# A minibinder against a helix and its neighbouring loops in carbonic anhydrase

A proline, set beside a phenylalanine in the loop just past a helix, was the landmark of this site on the target, a carbonic anhydrase from Pseudonocardia. All structures and outcomes here came from computational prediction and scoring of the interface, not from measurement.

The target, possibly one domain of the protein: MSLHDVLSRRPNPAGVVRNLSASPMERLAVVTCMDARIDVFGMLGLRIGDAHVIRNAGGTVTSDVIRSLAISQRKLGTRDVIVVTHTTCGMLSFTDDEFIAELADSTGQPPTWRPGTFTDPAQHVRHGMVQVRTSPFLRDDGEVRGFVFDLQTGAVDEVQELDEVAPATEATNGAAPG

The starting binder: RRLLRLDEEDAPFIFANLVANHEQRPRFTRRRRAYIRALYRRLIDYFRRSGLRDEYRLARRYYREL

Co-folded model of the target and the binder:
């Protein structure tokens, strides 16, 4: 199938979204993987207009994701963030060093960025959640939640946060540990 | 109360993120600062247990500067 064939199938887009607000109905932004098998709206029970959807390789919270989330929150009224990756992600099948070497071998130079491969989907999501929660550019009053989507079963499993452990909170402000 | 301990995979990633933010000298809200303090406490514990003296000292300095 050619790109021409793909483009020839397009429906008329103008009537579908005419009455939707640019500001997402659910005040939500979703960061997830670009994997073609993922129907983000179906996965999360969302409708068109409900959320911003930001996709990249691995559902990785990069600096460009932070830029997009900041605009989403400050200009378009979103508050909450969901970070989602999935099982059998292509980013699990190679390492940063392998890909950097591949690029350097074929082009004569390594990239200035890291690919962002990972071995543990839940850990990858937790790291992304930390990046969102620690960014000074994003809201601190919204929820930040993370999930792993199982492509085989359709299950969406919530990821445990590093800091959301027990009601007993840290009370020793200002004192450096040990 | 039962805080998750950082391991050798978590600590470098989290520390690099916190250092990058700290070096931009941002204003943090009270709530965000409390969250970041909790992360630094875990990093400091990990660096101490692992004998990573330079990281330990830097993490303690940044913790005090919050």
């Amino acid at each position: 199938m050619s790109l021409h064939d793909v483009l020839s199938r397009r429906p008329n887009p103008a009537g579908v979204v005419r009455n939707l607000s640019a500001s997402p109905m659910e005040r939500l932004a979703v960061v997830t993987c670009m994997d073609a098998r993922i129907d983000v709206f179906g996965m999360l029970g969302l409708r068109i207009g409900d959320a911003h959807v930001i996709r990249n390789a691995g559902g990785t919270v990069t600096s460009d994701v932070i830029r997009s989330l900041a605009i989403s929150q400050r200009k378009l009224g979103t508050r909450d963030v969901i970070v989602v990756t999935h099982t059998t992600c292509g980013m699990l099948s190679f390492t940063d060093d392998e890909f950097i070497a591949e690029l350097a071998d074929s082009t004569g130079q390594p990239p200035t960025w890291r690919p962002g491969t990972f071995t543990d989907p839940a850990q990858h999501v937790r790291h992304g959640m930390v990046q969102v929660r620690t960014s000074p550019f994003l809201r601190d009053d919204g929820e930040v939640r993370g999930f792993v989507f199982d492509l085989q079963t359709g299950a969406v499993d919530e990821v445990q946060e590093l800091d959301e452990v027990a009601p007993a909170t840290e009370a020793t402000n200002g004192a450096a540990p040990g | 109360r039962r805080l998750l301990r950082l391991d050798e995979e978590d600590a470098p990633f989290i520390f690099a993120n916190l250092v990058a933010n700290h070096e931009q000298r941002p204003r943090f809200t009270r709530r965000r600062r409390a969250y970041i303090r909790a992360l630094y406490r875990r990093l400091i514990d990990y660096f101490r247990r692992s004998g990573l003296r330079d990281e330990y000292r830097l993490a303690r300095r940044y913790y005090r500067e919050l």

The binder had 66 residues, so every higher number below belongs to the target. Its first helix lay along the target helix from Q123 to T134, the following loop covered P136, and its second helix reached R133, D140 and D163. Each step was compared with the parent sequence, the best design up to that point.

## Polar contacts and the binder's helices

Step 1, D10→A in the binder's first helix, reduced predicted binding. The aspartate had hydrogen-bonded to target Q123 and H127, whereas alanine could only rest against H127. The pose shifted and binder N17 and N21 lost their hydrogen bonds to T134, suggesting that the carboxylate helped position the whole helix.

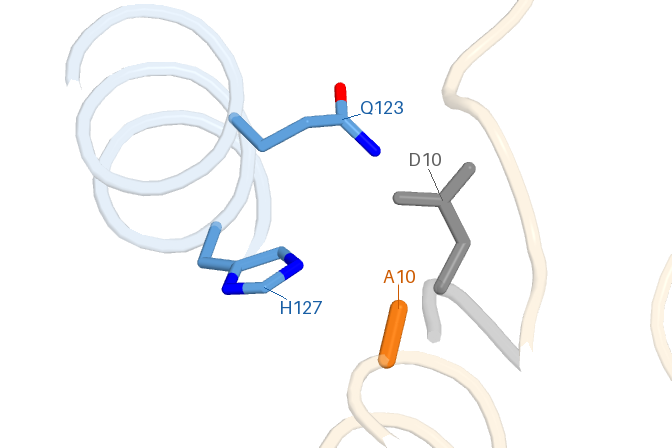
D10→A beside target Q123 and H127, with the old side chain gray, the new one orange and the target's residues blue. Throughout, dashed lines are the polar contacts of just the one model drawn; the text counts only contacts that most of the models share.

Step 2 made R42→L in the second helix, and predicted binding was essentially unchanged. The arginine had formed a salt bridge with target D163, while leucine found no lasting partner. That ion pair apparently added little, as is common when water competes for the charges. R42 stayed.

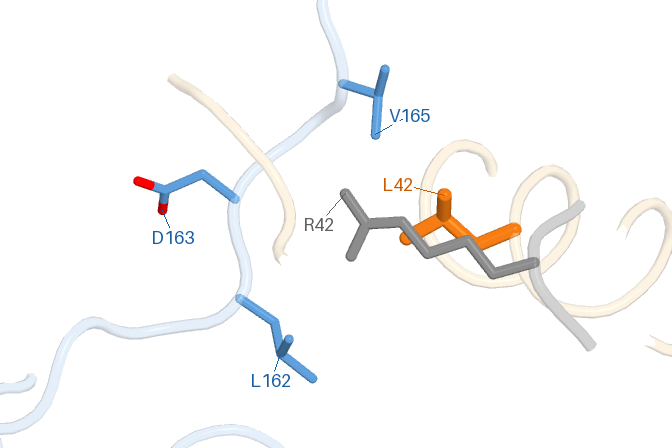
R42→L with target L162, D163 and V165.

Step 3 combined N17→E in the first helix with R31→M in the second, and the design was inferior by the score. Position 17 traded a hydrogen bond to target T134 for one to Q131. Methionine lost the arginine's hydrogen bond to the D140 backbone and only grazed that residue. Either mutation could have been responsible.

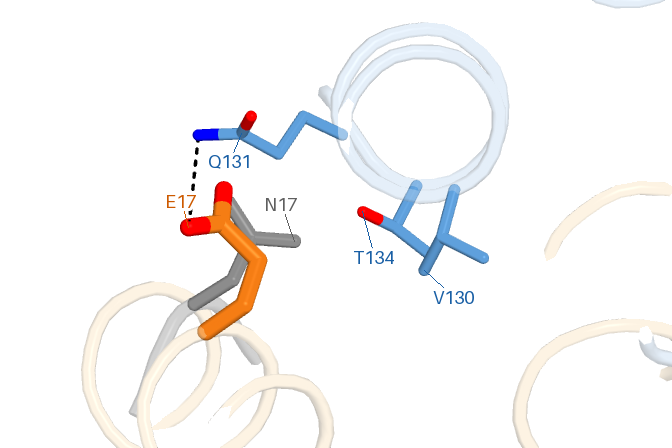
N17→E with target V130, Q131 and T134.

Step 4, Y63→L in the third helix, left the design about as likely to bind, by the model. Tyrosine had only brushed target G174, and leucine made no persistent contact, so there seemed little to lose. The starting design remained the parent sequence.

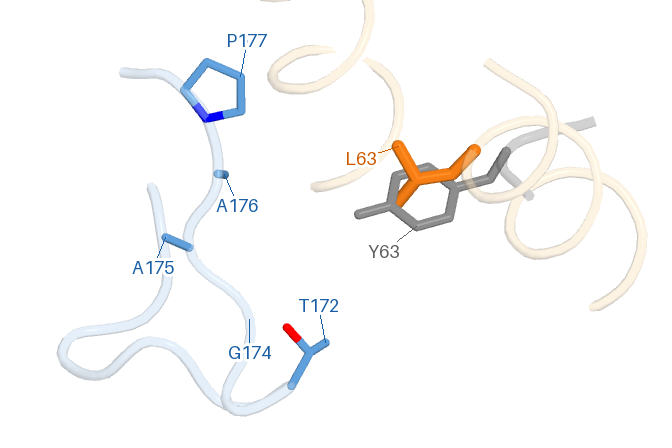
Y63→L near target T172 and G174 through P177.

## The proline loop

Step 5 placed P26→Y in the loop between the binder's first two helices, and predicted binding improved. Proline had touched only target P136, whereas tyrosine lay against both P136 and F137. A broad aromatic ring plausibly suited this nonpolar patch, although contacts also changed elsewhere, including a new hydrogen bond from binder N17 to Q131. Y26 was carried forward.

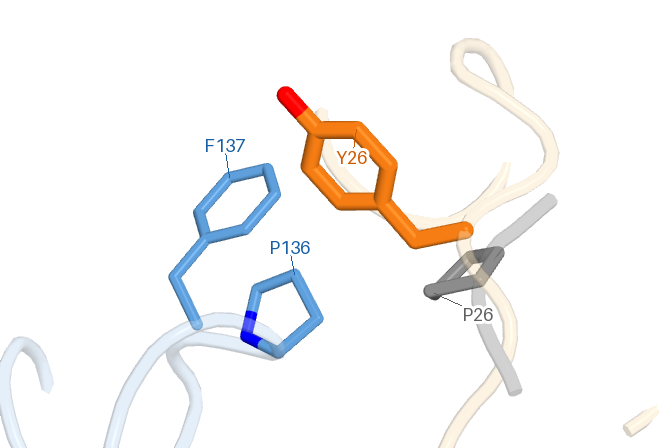
P26→Y with target P136 and F137.

## The target helix and the acidic stretch beside it

Step 6 paired R1→L at the binder's N terminus with F13→V in the first helix, for a predicted loss. Leucine reached target Q160 and E164, where arginine had made no stable contact. Valine kept the phenylalanine's contact with H127 but lost Q131. Reduced coverage of the target helix may have outweighed the new contacts, but neither mutation was tested alone.

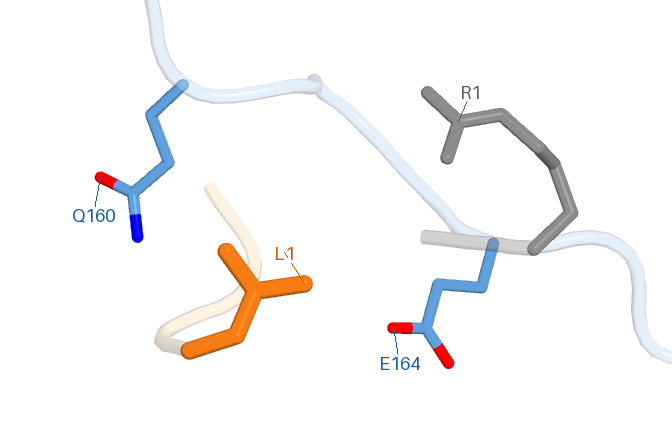
R1→L with target Q160 and E164, the old binder overlaid on the new pose.

Step 7 brought N17→V in the first helix and A38→M in the second, and the design was more likely to bind, by the model. Valine gave up hydrogen bonds to target Q131 and T134 and only skimmed them. Methionine reached D163, which the short alanine had not. The pose shifted, bringing binder L3 against V165 and Y35 against D163. The added packing may have repaid the lost hydrogen bonds, though the credit could not be divided. Both mutations joined the parent sequence.

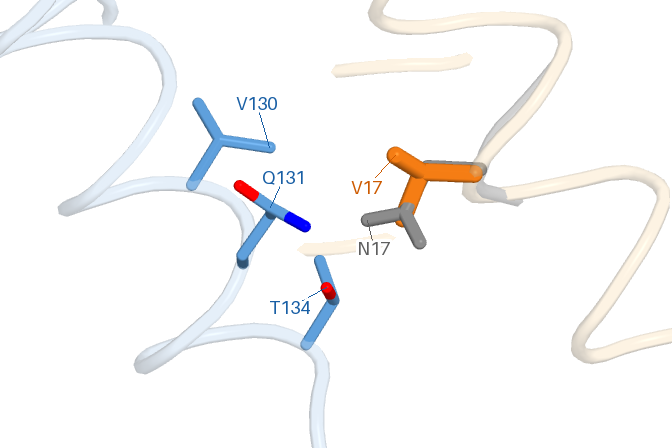
N17→V beside target V130, Q131 and T134.

With step 8, I14→T in the first helix, predicted binding was reduced. Isoleucine had lightly touched target L162, and threonine touched V130 just as lightly. Elsewhere, binder L3, L4 and D7 lost contacts with D163, R126 and Q123, respectively. The larger, nonpolar side chain may therefore have helped to seat the binder's N-terminal loop.

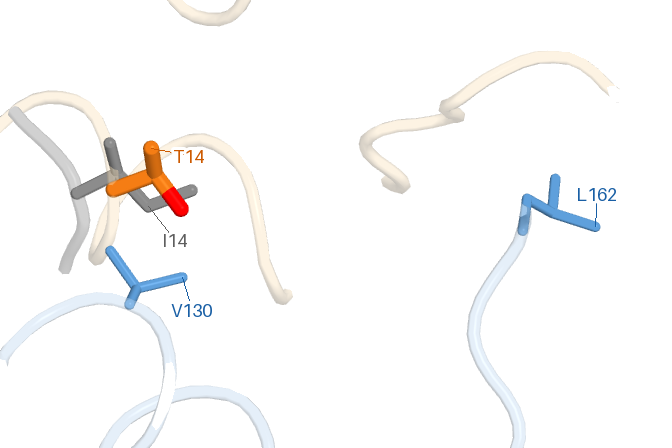
I14→T with target V130 and L162.

## The binder's N-terminal loop and the start of its first helix

Step 9, D7→T just before the first helix, was inferior by the score. Aspartate had hydrogen-bonded to target Q123, which threonine hardly reached, and binder L3 and Y35 slipped off V165 and D163. A hydroxyl on a short, branched side chain seemed a poor substitute for the carboxylate.

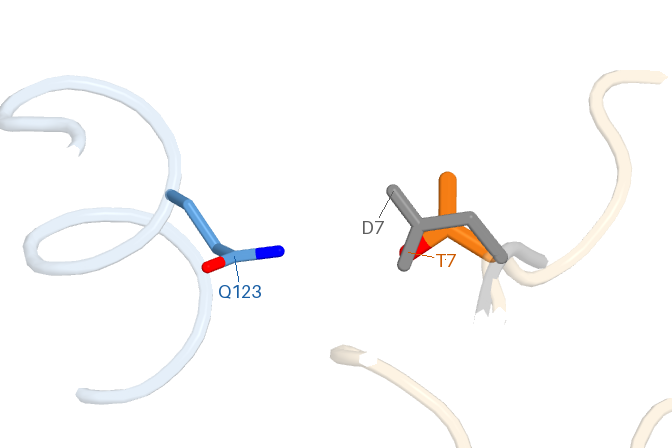
D7→T with target Q123, the old binder overlaid on the new pose.

Step 10 joined E9→A to I14→T, both in the first helix, and gave a predicted loss. Glutamate had made only glancing contacts with target T119, Q123 and H127. In the shifted pose, alanine's backbone hydrogen-bonded to Q123, while position 14 again moved from L162 toward V130. Binder L3 and L4 lost packing much as in step 8, so E9→A did not rescue the threonine, and its own effect remained unknown.

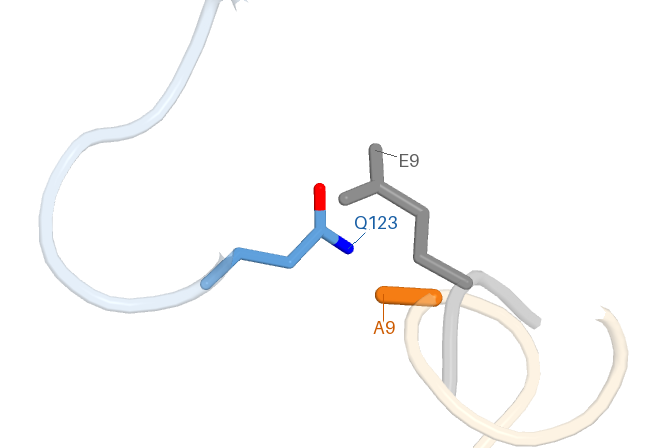
E9→A with target Q123, the old binder overlaid on the new pose.

In step 11, L3→F in the N-terminal loop and E9→M made the design less likely to bind, by the model. Leucine had spanned target D163, E164 and V165, but phenylalanine kept only D163. Methionine found R126, E161 and L162 as the pose moved, and binder D7 and D10 lost their hydrogen bonds to Q123. The new packing apparently came at the expense of existing contacts, though either mutation could have driven the shift.

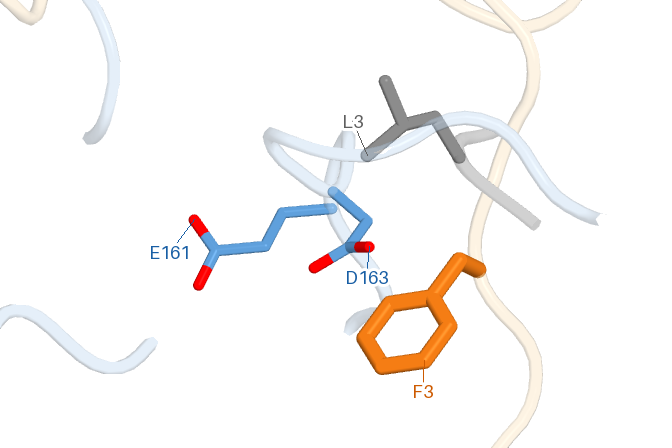
L3→F with target E161 and D163, the old binder overlaid on the new pose.

## The end of the target helix and the loop beyond

Step 12 combined the reversion Y26→P with D54→A in the third helix, and the design was about level by the score. Proline kept target P136 and lost F137, while position 54 had no regular partner in either form. The contacts did not explain why undoing step 5 cost nothing evident. The tyrosine may have mattered less after step 7, or D54→A may have compensated. The parent sequence kept Y26 and D54.

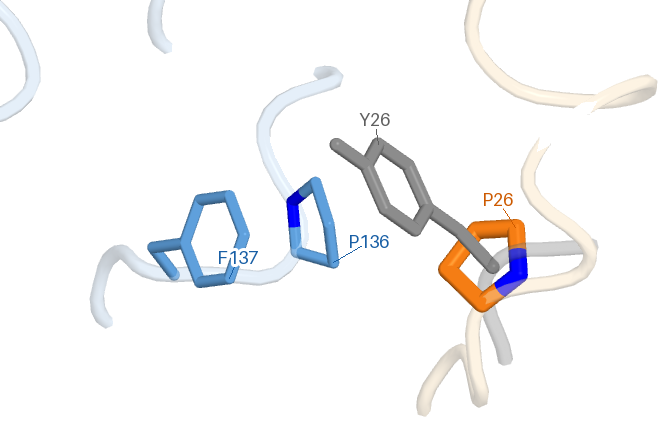
Y26→P with target P136 and F137.

Step 13, L18→D in the first helix, produced a large predicted loss. Both side chains made only faint contact with target T134, and although binder Y35 lost D163, the contacts hardly accounted for the size of the effect. Aspartate may have put a charge in a sheltered position or unsettled the binder's fold, since it forms helices much less readily than leucine.

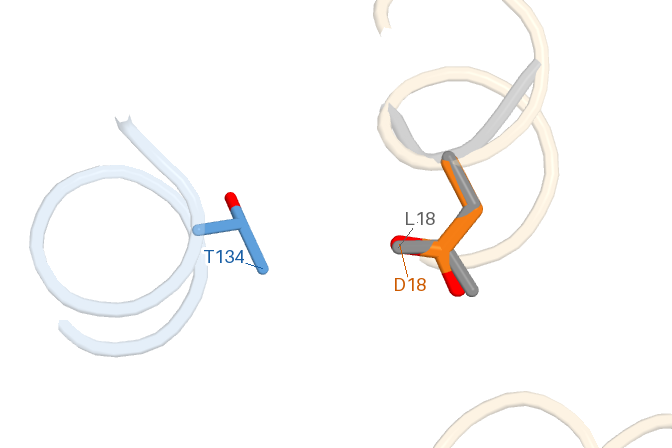
L18→D with target T134, the old binder overlaid on the new pose.

Step 14 made I14→L in the first helix and R32→S in the second, and predicted binding was sharply reduced. Leucine made fuller contact than isoleucine, resting on target V130 and L162. Arginine had hydrogen-bonded to the backbone of R133, S135, L138 and R139, but serine kept only the R133 bond and added one from its own backbone to D140. A guanidinium group suits the free carbonyls at a helix's C-terminal end, so losing that network was the likelier cause, though R32→S was never isolated.

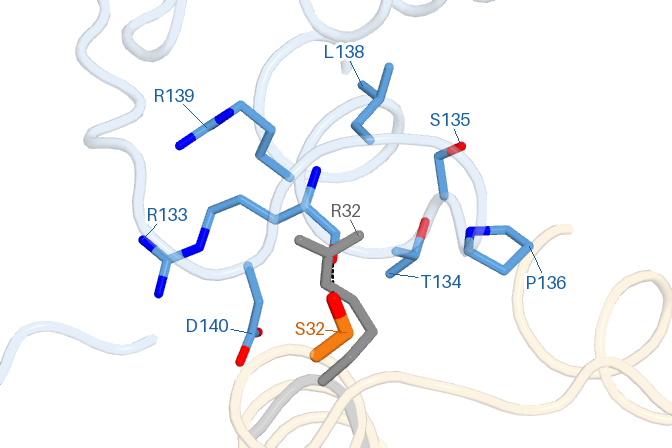
R32→S with target R133 through P136 and L138 through D140.

After step 15, Y26→F in the loop and R31→Q in the second helix, predicted binding stayed about the same. Phenylalanine covered target P136 and F137 as tyrosine had. Glutamine lost the salt bridge to D140 but preserved the hydrogen bond to its backbone, which methionine had lost in step 3. Neither the hydroxyl nor the charge appeared essential, and the parent sequence was retained.

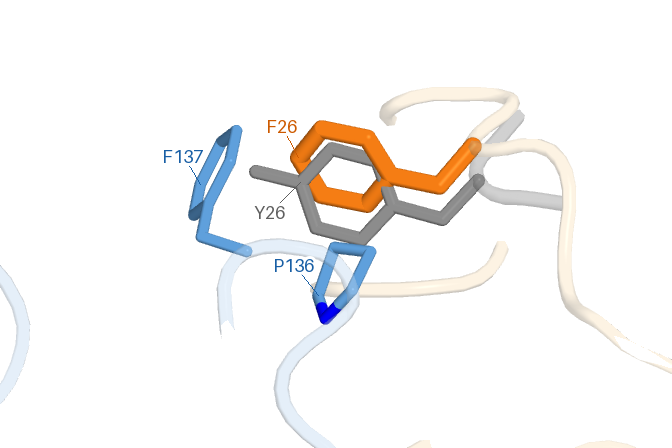
Y26→F with target P136 and F137.

## The surface around target D163

Step 16, Y35→W in the second helix, was far inferior by the score. Tyrosine had bridged target R133 and T134 in the helix and D163 in the acidic stretch, whereas tryptophan held only R133. The pose shifted, and binder L3, L6 and D7 lost contacts with V165, L162 and Q123. The larger indole probably could not fit without displacing the binder.

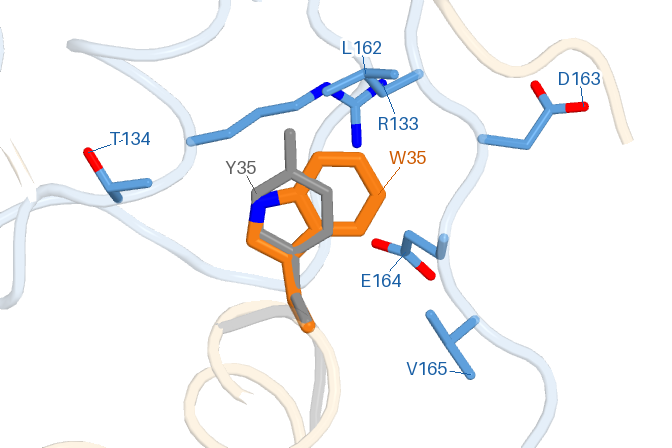
Y35→W with target R133, T134 and L162 through V165, the old binder overlaid on the new pose.

Step 17, L3→I in the N-terminal loop, left the design less likely to bind, by the model. Leucine had lain along target D163, E164 and V165, while isoleucine merely brushed D163 and E164. Because the two are isomers, shape was the likely reason: branching next to the backbone changes where a side chain can reach.

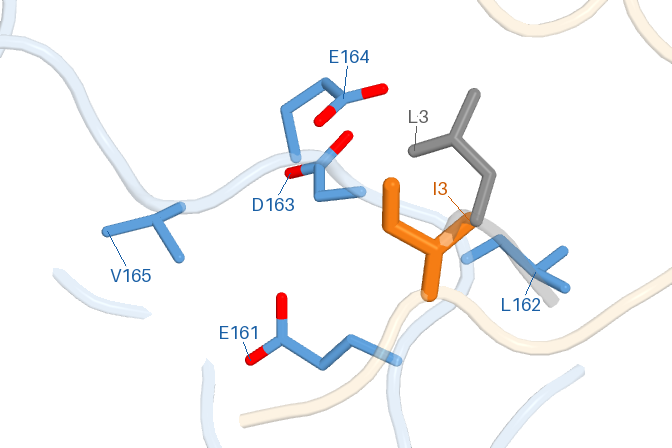
L3→I with target E161 through V165.

## The whole interface

The best design was the one from step 7, carrying N17→V, P26→Y and A38→M. It was far superior to the start by the score, and its interface was predicted with confidence.

Its sequence: RRLLRLDEEDAPFIFAVLVANHEQRYRFTRRRRAYIRMLYRRLIDYFRRSGLRDEYRLARRYYREL

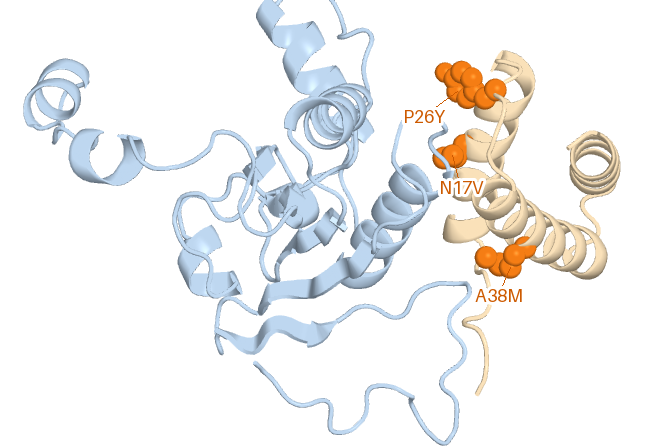
The final complex, with the target pale blue, the binder pale orange and the side chains that differ from the start as orange spheres.

At the end of the target helix, the predictions favored a binder arginine at 32, bonded to backbone groups between R133 and R139, and a tyrosine at 35 spanning R133, T134 and D163. Farther back along that helix, they favored aspartates at 7 and 10 for Q123 and H127, with F13 over H127 and Q131, though F13 was changed only in a pair. They also preferred nonpolar residues at binder positions 14 and 18, despite their sparse target contacts.

Along the acidic stretch, the predictions favored well-shaped packing, with leucine at binder position 3 and M38 together with V17, while the charge at 42 seemed dispensable in the starting design. An aromatic ring at 26 covered P136 and F137, although its advantage appeared to depend on the rest of the sequence. At 31, a hydrogen-bond donor for the D140 backbone seemed sufficient.

The predictions most strongly disfavored aspartate at 18, tryptophan at 35 and the pair that shortened R32. They also disfavored threonine at 7 or 14, alanine at 10 and isoleucine at 3. An extra contact was not enough in itself: a salt bridge from binder D10 to target R126 appeared repeatedly, each time in a design with reduced predicted binding.